Client: The target is a SPOR domain-containing protein from Psychroflexus, possibly a single domain of it: MMLKKLFILSFLILFSTLSGWAQKLSAGELNTIDKLIAVKHDLESNNELKTTYKLQIFSGSLEEAEENQQKLESLQLELTSKIIYQTPNYKVWVGSFRNRIQADRAYQKIKSEYPNTLIIRPGK

The starting antibody Fv, numbered sequentially along each chain, is: VH: EVKLVESGGGLVQPGGSLRLACATSGFTFSRFMMSWVRQPPGKALEWLGFILPSRFDDTTEYSASVKGRFTISRDNSQSSLYLQMNTLRAEDSATYYCAREKMSLPQIFAYWGQGTLVTVSA VL: DIVMTQSPSSLAVSAGEKVTMNCKSSQSLLDDDDGKIYLAWYQQKPGQSPKLLIYWASTRLSGVPDRFTGSGSGTDFALTISSVQAEDLAVYYCKQDLDLTTFGGGTKLEIK

Predicted structure:
Amino acid sequence: MMLKKLFILSFLILFSTLSGWAQKLSAGELNTIDKLIAVKHDLESNNELKTTYKLQIFSGSLEEAEENQQKLESLQLELTSKIIYQTPNYKVWVGSFRNRIQADRAYQKIKSEYPNTLIIRPGK
Amino acid sequence: EVKLVESGGGLVQPGGSLRLACATSGFTFSRFMMSWVRQPPGKALEWLGFILPSRFDDTTEYSASVKGRFTISRDNSQSSLYLQMNTLRAEDSATYYCAREKMSLPQIFAYWGQGTLVTVSA
Amino acid sequence: DIVMTQSPSSLAVSAGEKVTMNCKSSQSLLDDDDGKIYLAWYQQKPGQSPKLLIYWASTRLSGVPDRFTGSGSGTDFALTISSVQAEDLAVYYCKQDLDLTTFGGGTKLEIK
């Protein structure tokens, strides 16, 4: 079992002096490194979701949010969406795009149906 | 017809616990945000917290005055809202209302129960 | 937290008079996403549960008499009753919903 190593390696460097770089790691230390790397990968995935671009196509009541989500699904554009609550409104967020260009391309696909879409980057 | 009926109020000693219920009918209970609001005798209304529709995993939020002591929950099979009140204090004495949002307007309380009285005294 | 301040705390008027009661929030209640102002007015008659009158600062709930008018924007709001009737004896509360929910302290209206 191999740990995903970025956090573990950074963490191990933090606990040992830099003069100890050449230290050999035991099997237990390598296993710990793999676990910390897996945790870092999960955290990076969560951060990427929080810092990615999304299309906000609706803000309002839950019933209207559901209607707008169903309408998006009927377009068969293979865009995922979710309904979230941010007081005072339920919002429909579409996709998860790594950069603005990808978000702009997705917006072009839906802009005739959702001309007032906001391109947002939650958590930034 | 939307109906909300609170129950479970009564006299309780300081430091005690009490569980209020709000029985509902006339709407699909699991689809609505529900709130608890209280009113001490002769005083202003105070919002206590809400519980989101069940699709949001019954997520709750609380006012600072009760956070950590009160817990809102729901039972969709009985169409009932609950308020568990722990570590009660004299200032918790009030009439307690449940409220449902207006369908198109979250947190706009168009439907209220009649209230249930809680008295906390030694 | 958004603080809601109502004034006056009480007032008494004769039937047929016009009254205005005020509500001030510690910050704007406009939601930039939907352009709505999250301010509501409730009426509570003696011994009764609260009753919604106005939402979105100025939108009257269906069935509420025309004499009730909500106005204001930003942080300053008012409820006006153009010709007070005996049945309007109540405490009136404003409520914000932009950041969770907060009620004002209430304005008690009495009829002379």

Consultant: Every structure and effect on binding here is computed rather than measured.

Client: In the first trial, which way do heavy-chain F56→L and M103→S shift affinity?

Consultant: Neither way; predicted affinity is about the same, so the starting design stays the current lead. In CDR-H2, F56 rests against the target's L62, I83, I84 and Y90, and the smaller leucine keeps all but L62. In CDR-H3, serine gives up methionine's faint contact with target S61 and E63. Elsewhere, heavy-chain R55 gains a hydrogen bond to target Q69 while the light chain loosens around P88 and N89, so gains and losses may cancel.

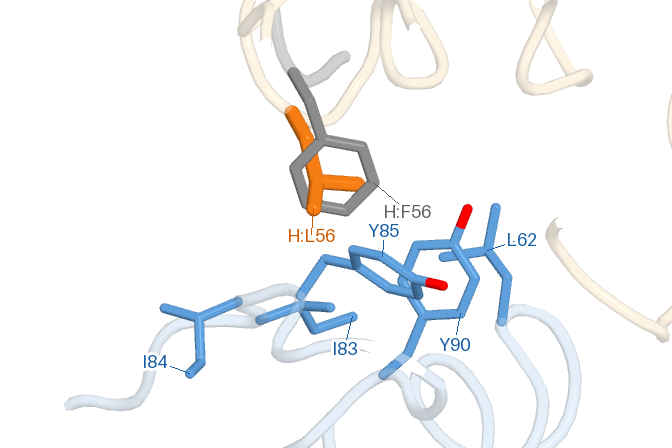
Heavy-chain F56→L beside target L62, I83, I84, Y85 and Y90, with the old side chain gray, the new one orange and target residues blue. These views use one predicted model apiece and draw its polar contacts as dashes; the text follows the consensus of the predictions, so the two can differ.

Client: Is the binder worse with heavy-chain L52→D and light-chain D97→S?

Consultant: Yes, it is predicted to bind far worse, with no reliable placement on the target. L52 in CDR-H2 lies against the ring of target Y85, where a charged aspartate would probably be costly to bury. D97 in CDR-L3 only grazes target T87 and P88, making L52→D the likelier cause.

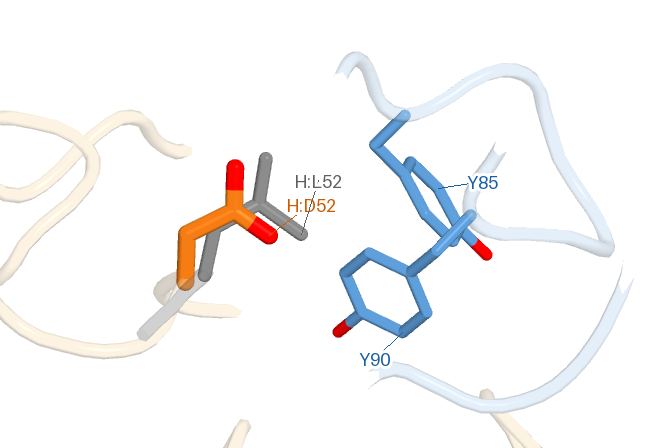
Heavy-chain L52→D, laid onto the earlier design's pose, near target Y85 and Y90.

Client: Are heavy-chain P53→S and light-chain L98→R an upgrade?

Consultant: No, they are a large predicted downgrade, and the binding arrangement becomes uncertain. P53 in CDR-H2 sits against target L62 and Y90, and L98 in CDR-L3 against target P88. Both changes put polar groups at nonpolar contacts, and losing proline may also loosen its loop. Either could be responsible.

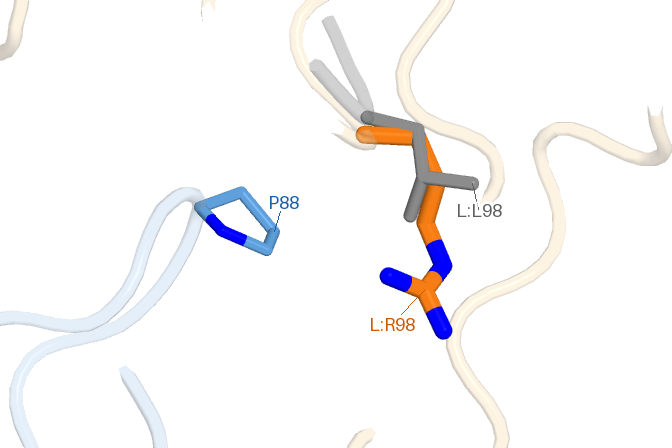
Light-chain L98→R near target P88.

Client: Where does affinity go with heavy-chain Q107→L and light-chain D31→W?

Consultant: Sharply downward in the prediction, without a trustworthy model of the complex. Q107 in CDR-H3 hydrogen-bonds to target Y85 and T87, which a leucine side chain cannot do. D31 in CDR-L1 touches target P88 and hydrogen-bonds to N89, and tryptophan may be too bulky beside that turn.

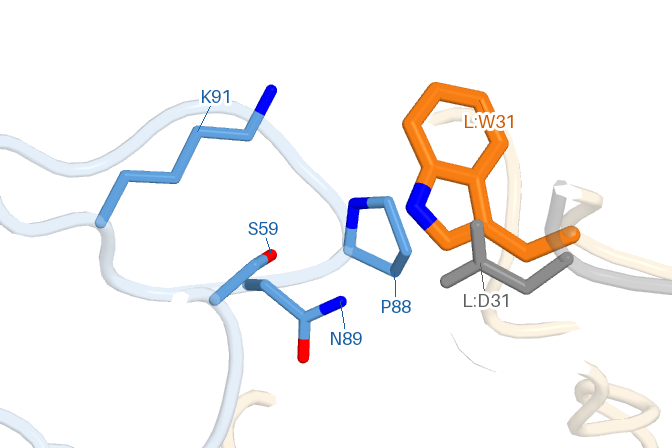
Light-chain D31→W near target S59, P88, N89 and K91.

Client: Do heavy-chain L52→V and R55→A make a poorer binder?

Consultant: Yes, predicted binding is much poorer, and no dependable pose emerges. R55 in CDR-H2 forms a salt bridge with E66 on the target's helix and leans on I83. Alanine lacks both the charge and the reach, while valine shortens the side chain facing target Y85. Both plausibly contribute.

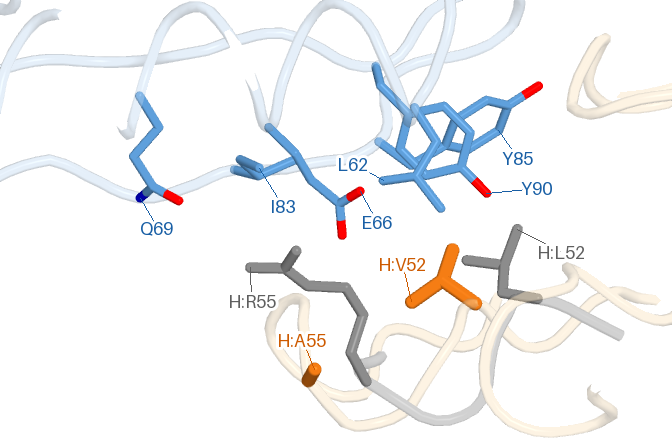
Heavy-chain R55→A and L52→V near target L62, E66, Q69, I83, Y85 and Y90.

Client: Does heavy-chain I108→N with light-chain L30→I, D33→E and D97→H improve on the current lead?

Consultant: Yes, it is a predicted upgrade and becomes the current lead. In CDR-L1, the longer E33 keeps aspartate's salt bridge to target K91, adds a hydrogen bond to Q56 and reaches L118. Heavy-chain position 108 and light-chain position 30 make no lasting target contact before or after, and H97 still just brushes T87 and P88. Heavy-chain P106 gains contact with target S61, while light-chain D31 loses its hold on P88 and N89. Glutamate's reach is an attractive explanation, but the changes came together.

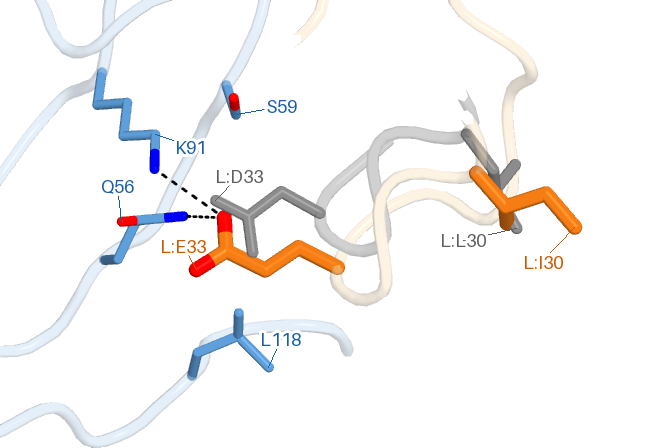
Light-chain D33→E and L30→I, shown with target Q56, S59, K91 and L118.

Client: How does affinity move with heavy-chain M103→S and light-chain L100→I?

Consultant: Upward, by prediction, and this becomes the current lead. S103 keeps only a faint contact with target E63, and I100 in CDR-L3 loses leucine's marginal one with T87. Light-chain H97 now settles against target P88, though heavy-chain Q107 loses its hydrogen bond to T87. The benefit may come indirectly, through loop shape. M103→S gave no net gain alongside F56→L, so it cannot simply take the credit.

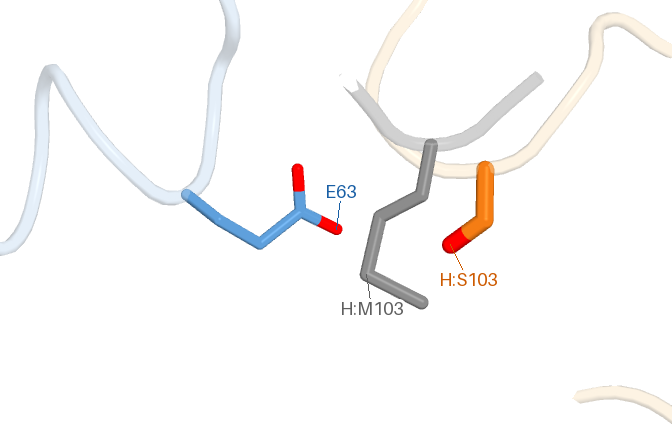
Heavy-chain M103→S near target E63.

Client: Does binding suffer with heavy-chain L52→T and P106→L plus light-chain D31→I and Y38→F?

Consultant: Yes, predicted binding is far weaker, and the placement is unreliable. Threonine offers target Y85 less nonpolar surface than L52 does. P106 fits against target Y85 and Y90 and probably stiffens CDR-H3. Y38 in CDR-L1 touches target P88 and hydrogen-bonds to N89, and phenylalanine lacks its hydroxyl. D31 is by now only lightly engaged, but the individual costs cannot be separated.

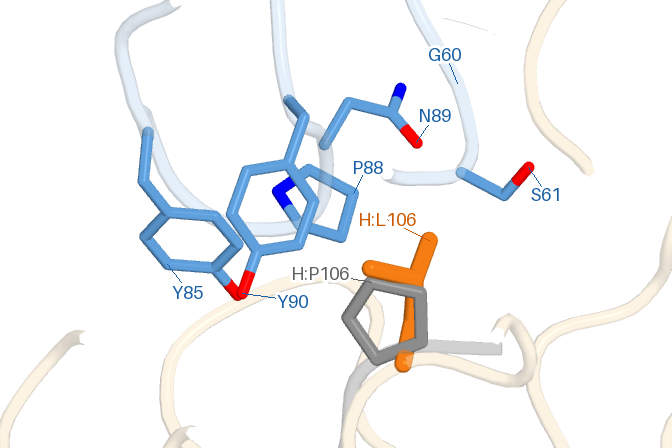
Heavy-chain P106→L near target G60, S61, Y85, P88, N89 and Y90.

Client: Are heavy-chain S104→N and light-chain D99→T a step up?

Consultant: No, they are a sideways move in predicted binding, and neither is kept. In CDR-H3, asparagine turns a glancing contact with target S61 into a firmer one. In CDR-L3, threonine skims target T87 just as aspartate does. An added contact at the rim need not bring a net benefit.

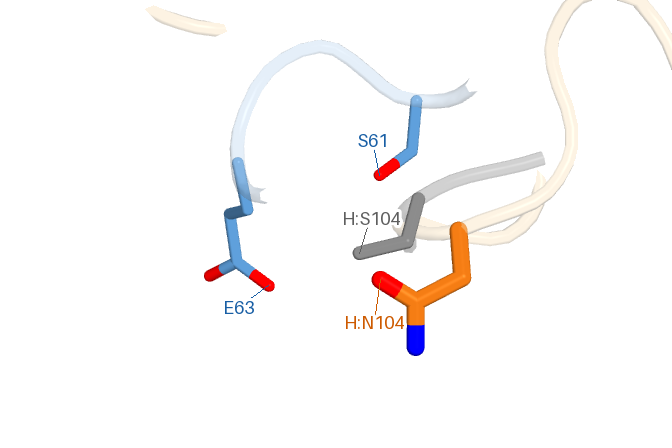
Heavy-chain S104→N near target S61 and E63.

Client: Which direction does affinity take with heavy-chain F50→P and light-chain D31→E?

Consultant: Downward; affinity is expected to drop. In the current lead, F50 of CDR-H2 lies against target Y85. Proline loses that aromatic contact and may distort the backbone. E31 loses aspartate's light touch on target P88 and N89, and light-chain D34 no longer hydrogen-bonds to N89. Heavy-chain R55 gains contact with target L62, apparently too little to compensate.

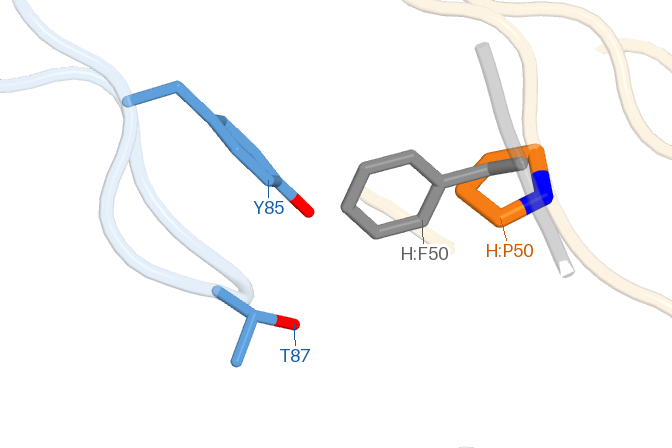
Heavy-chain F50→P near target Y85 and T87.

Client: Is the binder weaker after heavy-chain L52→G and light-chain E33→I?

Consultant: Yes, it is predicted to be far weaker, with no convincing docked arrangement. Glycine removes the side chain that meets target Y85. Isoleucine can supply neither E33's salt bridge to target K91 nor its hydrogen bond to Q56. Separate parts of the interface probably suffer together.

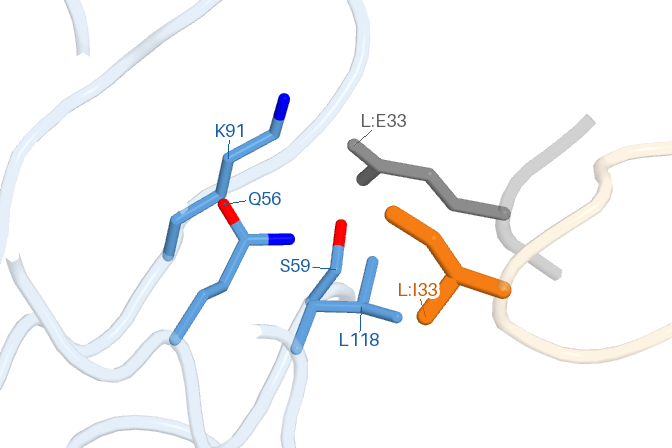
Light-chain E33→I near target Q56, S59, K91 and L118.

Client: Is heavy-chain F50→L with light-chain E33→I an upgrade?

Consultant: No, it is a large predicted downgrade. I33 keeps the nonpolar contact with target L118 but loses Q56 and K91, and L50 no longer holds Y85. Light-chain D34 also lets go of target N89, and H97 of P88. Touching L118 seems a poor substitute for polar pairing, though E33→I never appears alone.

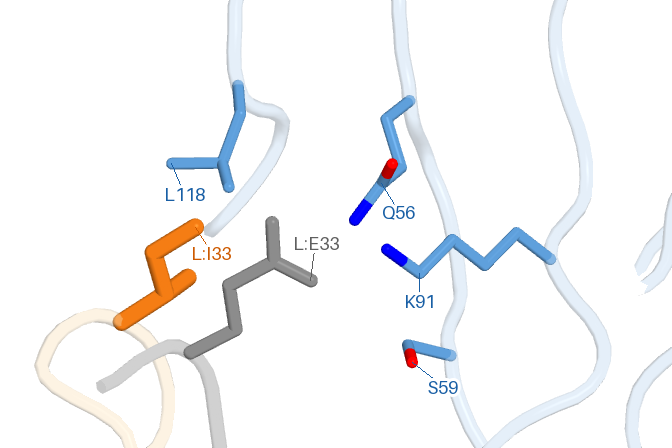
Light-chain E33→I, shown with target Q56, S59, K91 and L118.

Client: What do heavy-chain L52→V and P53→I do to affinity?

Consultant: They lower it in the prediction. Valine still touches target Y85, so leucine is not essential for that contact, but I53 only grazes L62, where proline sat snugly. The neighbours rearrange: heavy-chain F56 trades target L62 for Y85, P106 trades Y90 for G60, and F50 gains T87. Light-chain D34 loses its bond to N89. I infer that CDR-H2 needs the right shape as well as hydrophobicity.

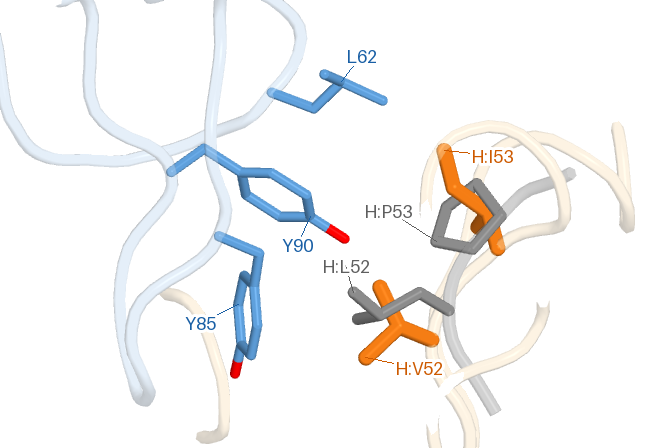
Heavy-chain L52→V and P53→I near target L62, Y85 and Y90.

Client: Is binding worse with heavy-chain F50→Y and F56→Y plus light-chain Y38→W and D99→S?

Consultant: Yes, the modelled binding is far worse. Y50 keeps target Y85, Y56 keeps L62, I83 and Y90 but not I84, and S99 still skims T87. W38 stays against target P88 but loses the hydrogen bond to N89, as does light-chain D34. Light-chain E33 trades L118 for a bond to S59, and heavy-chain Q107 regains T87. Losing N89 or crowding hydroxyls into nonpolar sites may matter, but the contacts do not fully explain so large a drop.

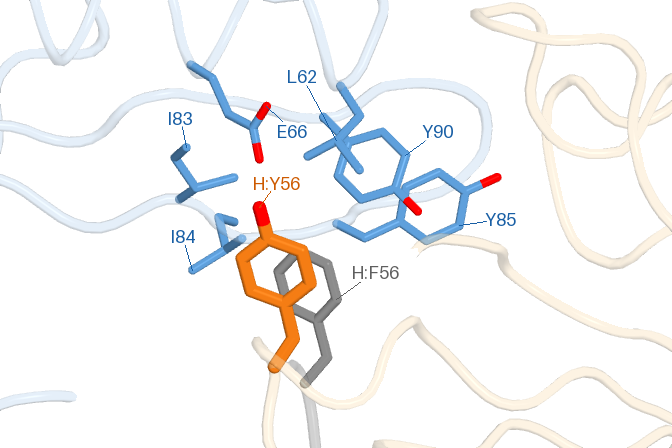
Heavy-chain F56→Y near target L62, E66, I83, I84, Y85 and Y90.

Client: Do heavy-chain S104→G and light-chain S58→D beat the current lead?

Consultant: Yes, they are a predicted upgrade and are kept. G104 brushes target S61 as serine does, and light-chain position 58 in CDR-L2 has no lasting target contact either way. These contacts do not explain the gain, though loop flexibility or longer-range charge effects might.

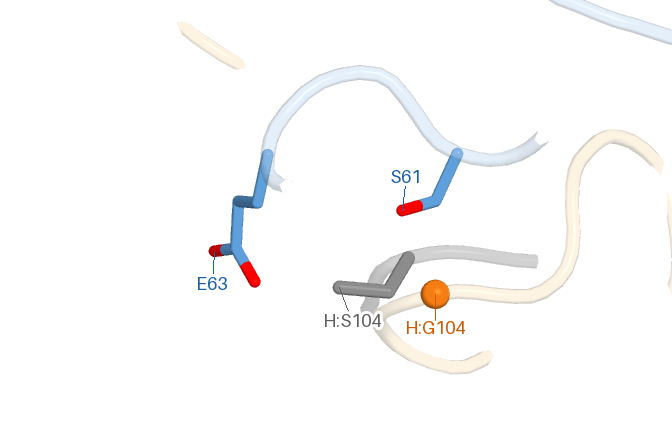
Heavy-chain S104→G near target S61 and E63.

Client: Which design is best overall?

Consultant: That one, with heavy-chain M103→S, S104→G and I108→N and light-chain L30→I, D33→E, S58→D, D97→H and L100→I. It is predicted to bind far better than the start, and its interface is modelled with confidence. Its sequence is: VH: EVKLVESGGGLVQPGGSLRLACATSGFTFSRFMMSWVRQPPGKALEWLGFILPSRFDDTTEYSASVKGRFTISRDNSQSSLYLQMNTLRAEDSATYYCAREKSGLPQNFAYWGQGTLVTVSA VL: DIVMTQSPSSLAVSAGEKVTMNCKSSQSLIDDEDGKIYLAWYQQKPGQSPKLLIYWADTRLSGVPDRFTGSGSGTDFALTISSVQAEDLAVYYCKQHLDITTFGGGTKLEIK

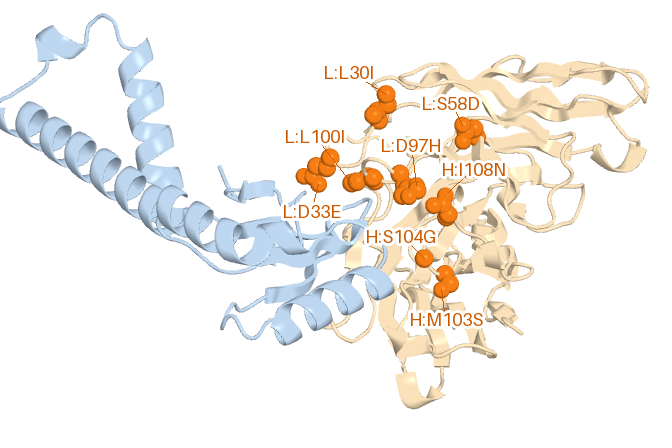
The final complex, with the target pale blue, the binder pale orange and side chains that differ from the start as orange spheres.

Client: What does this target want from a binder?

Consultant: The predictions favor a closely fitted nonpolar centre with polar partners around it. On the heavy chain, M33, F50, L52 and P106 surround target Y85, and Q107 hydrogen-bonds to it. P53 meets L62, and F56 covers L62, I83 and Y90, though leucine seems tolerable at 56. Positively charged R31 and R55 pair with target E66.

On the light chain, they favor a long acidic side chain at 33 for target K91, Q56 and L118, Y38 and H97 against P88, and hydrogen bonds from D34 and Y38 to N89.

They disfavor designs that shrink or add charge at heavy-chain 52, replace F50 or the contacting prolines, strip away salt bridges or lose the bonds to N89. Those warnings come from combined changes, so each is an inference. The predicted gains come from designs that preserve the centre and adjust the surrounding loops.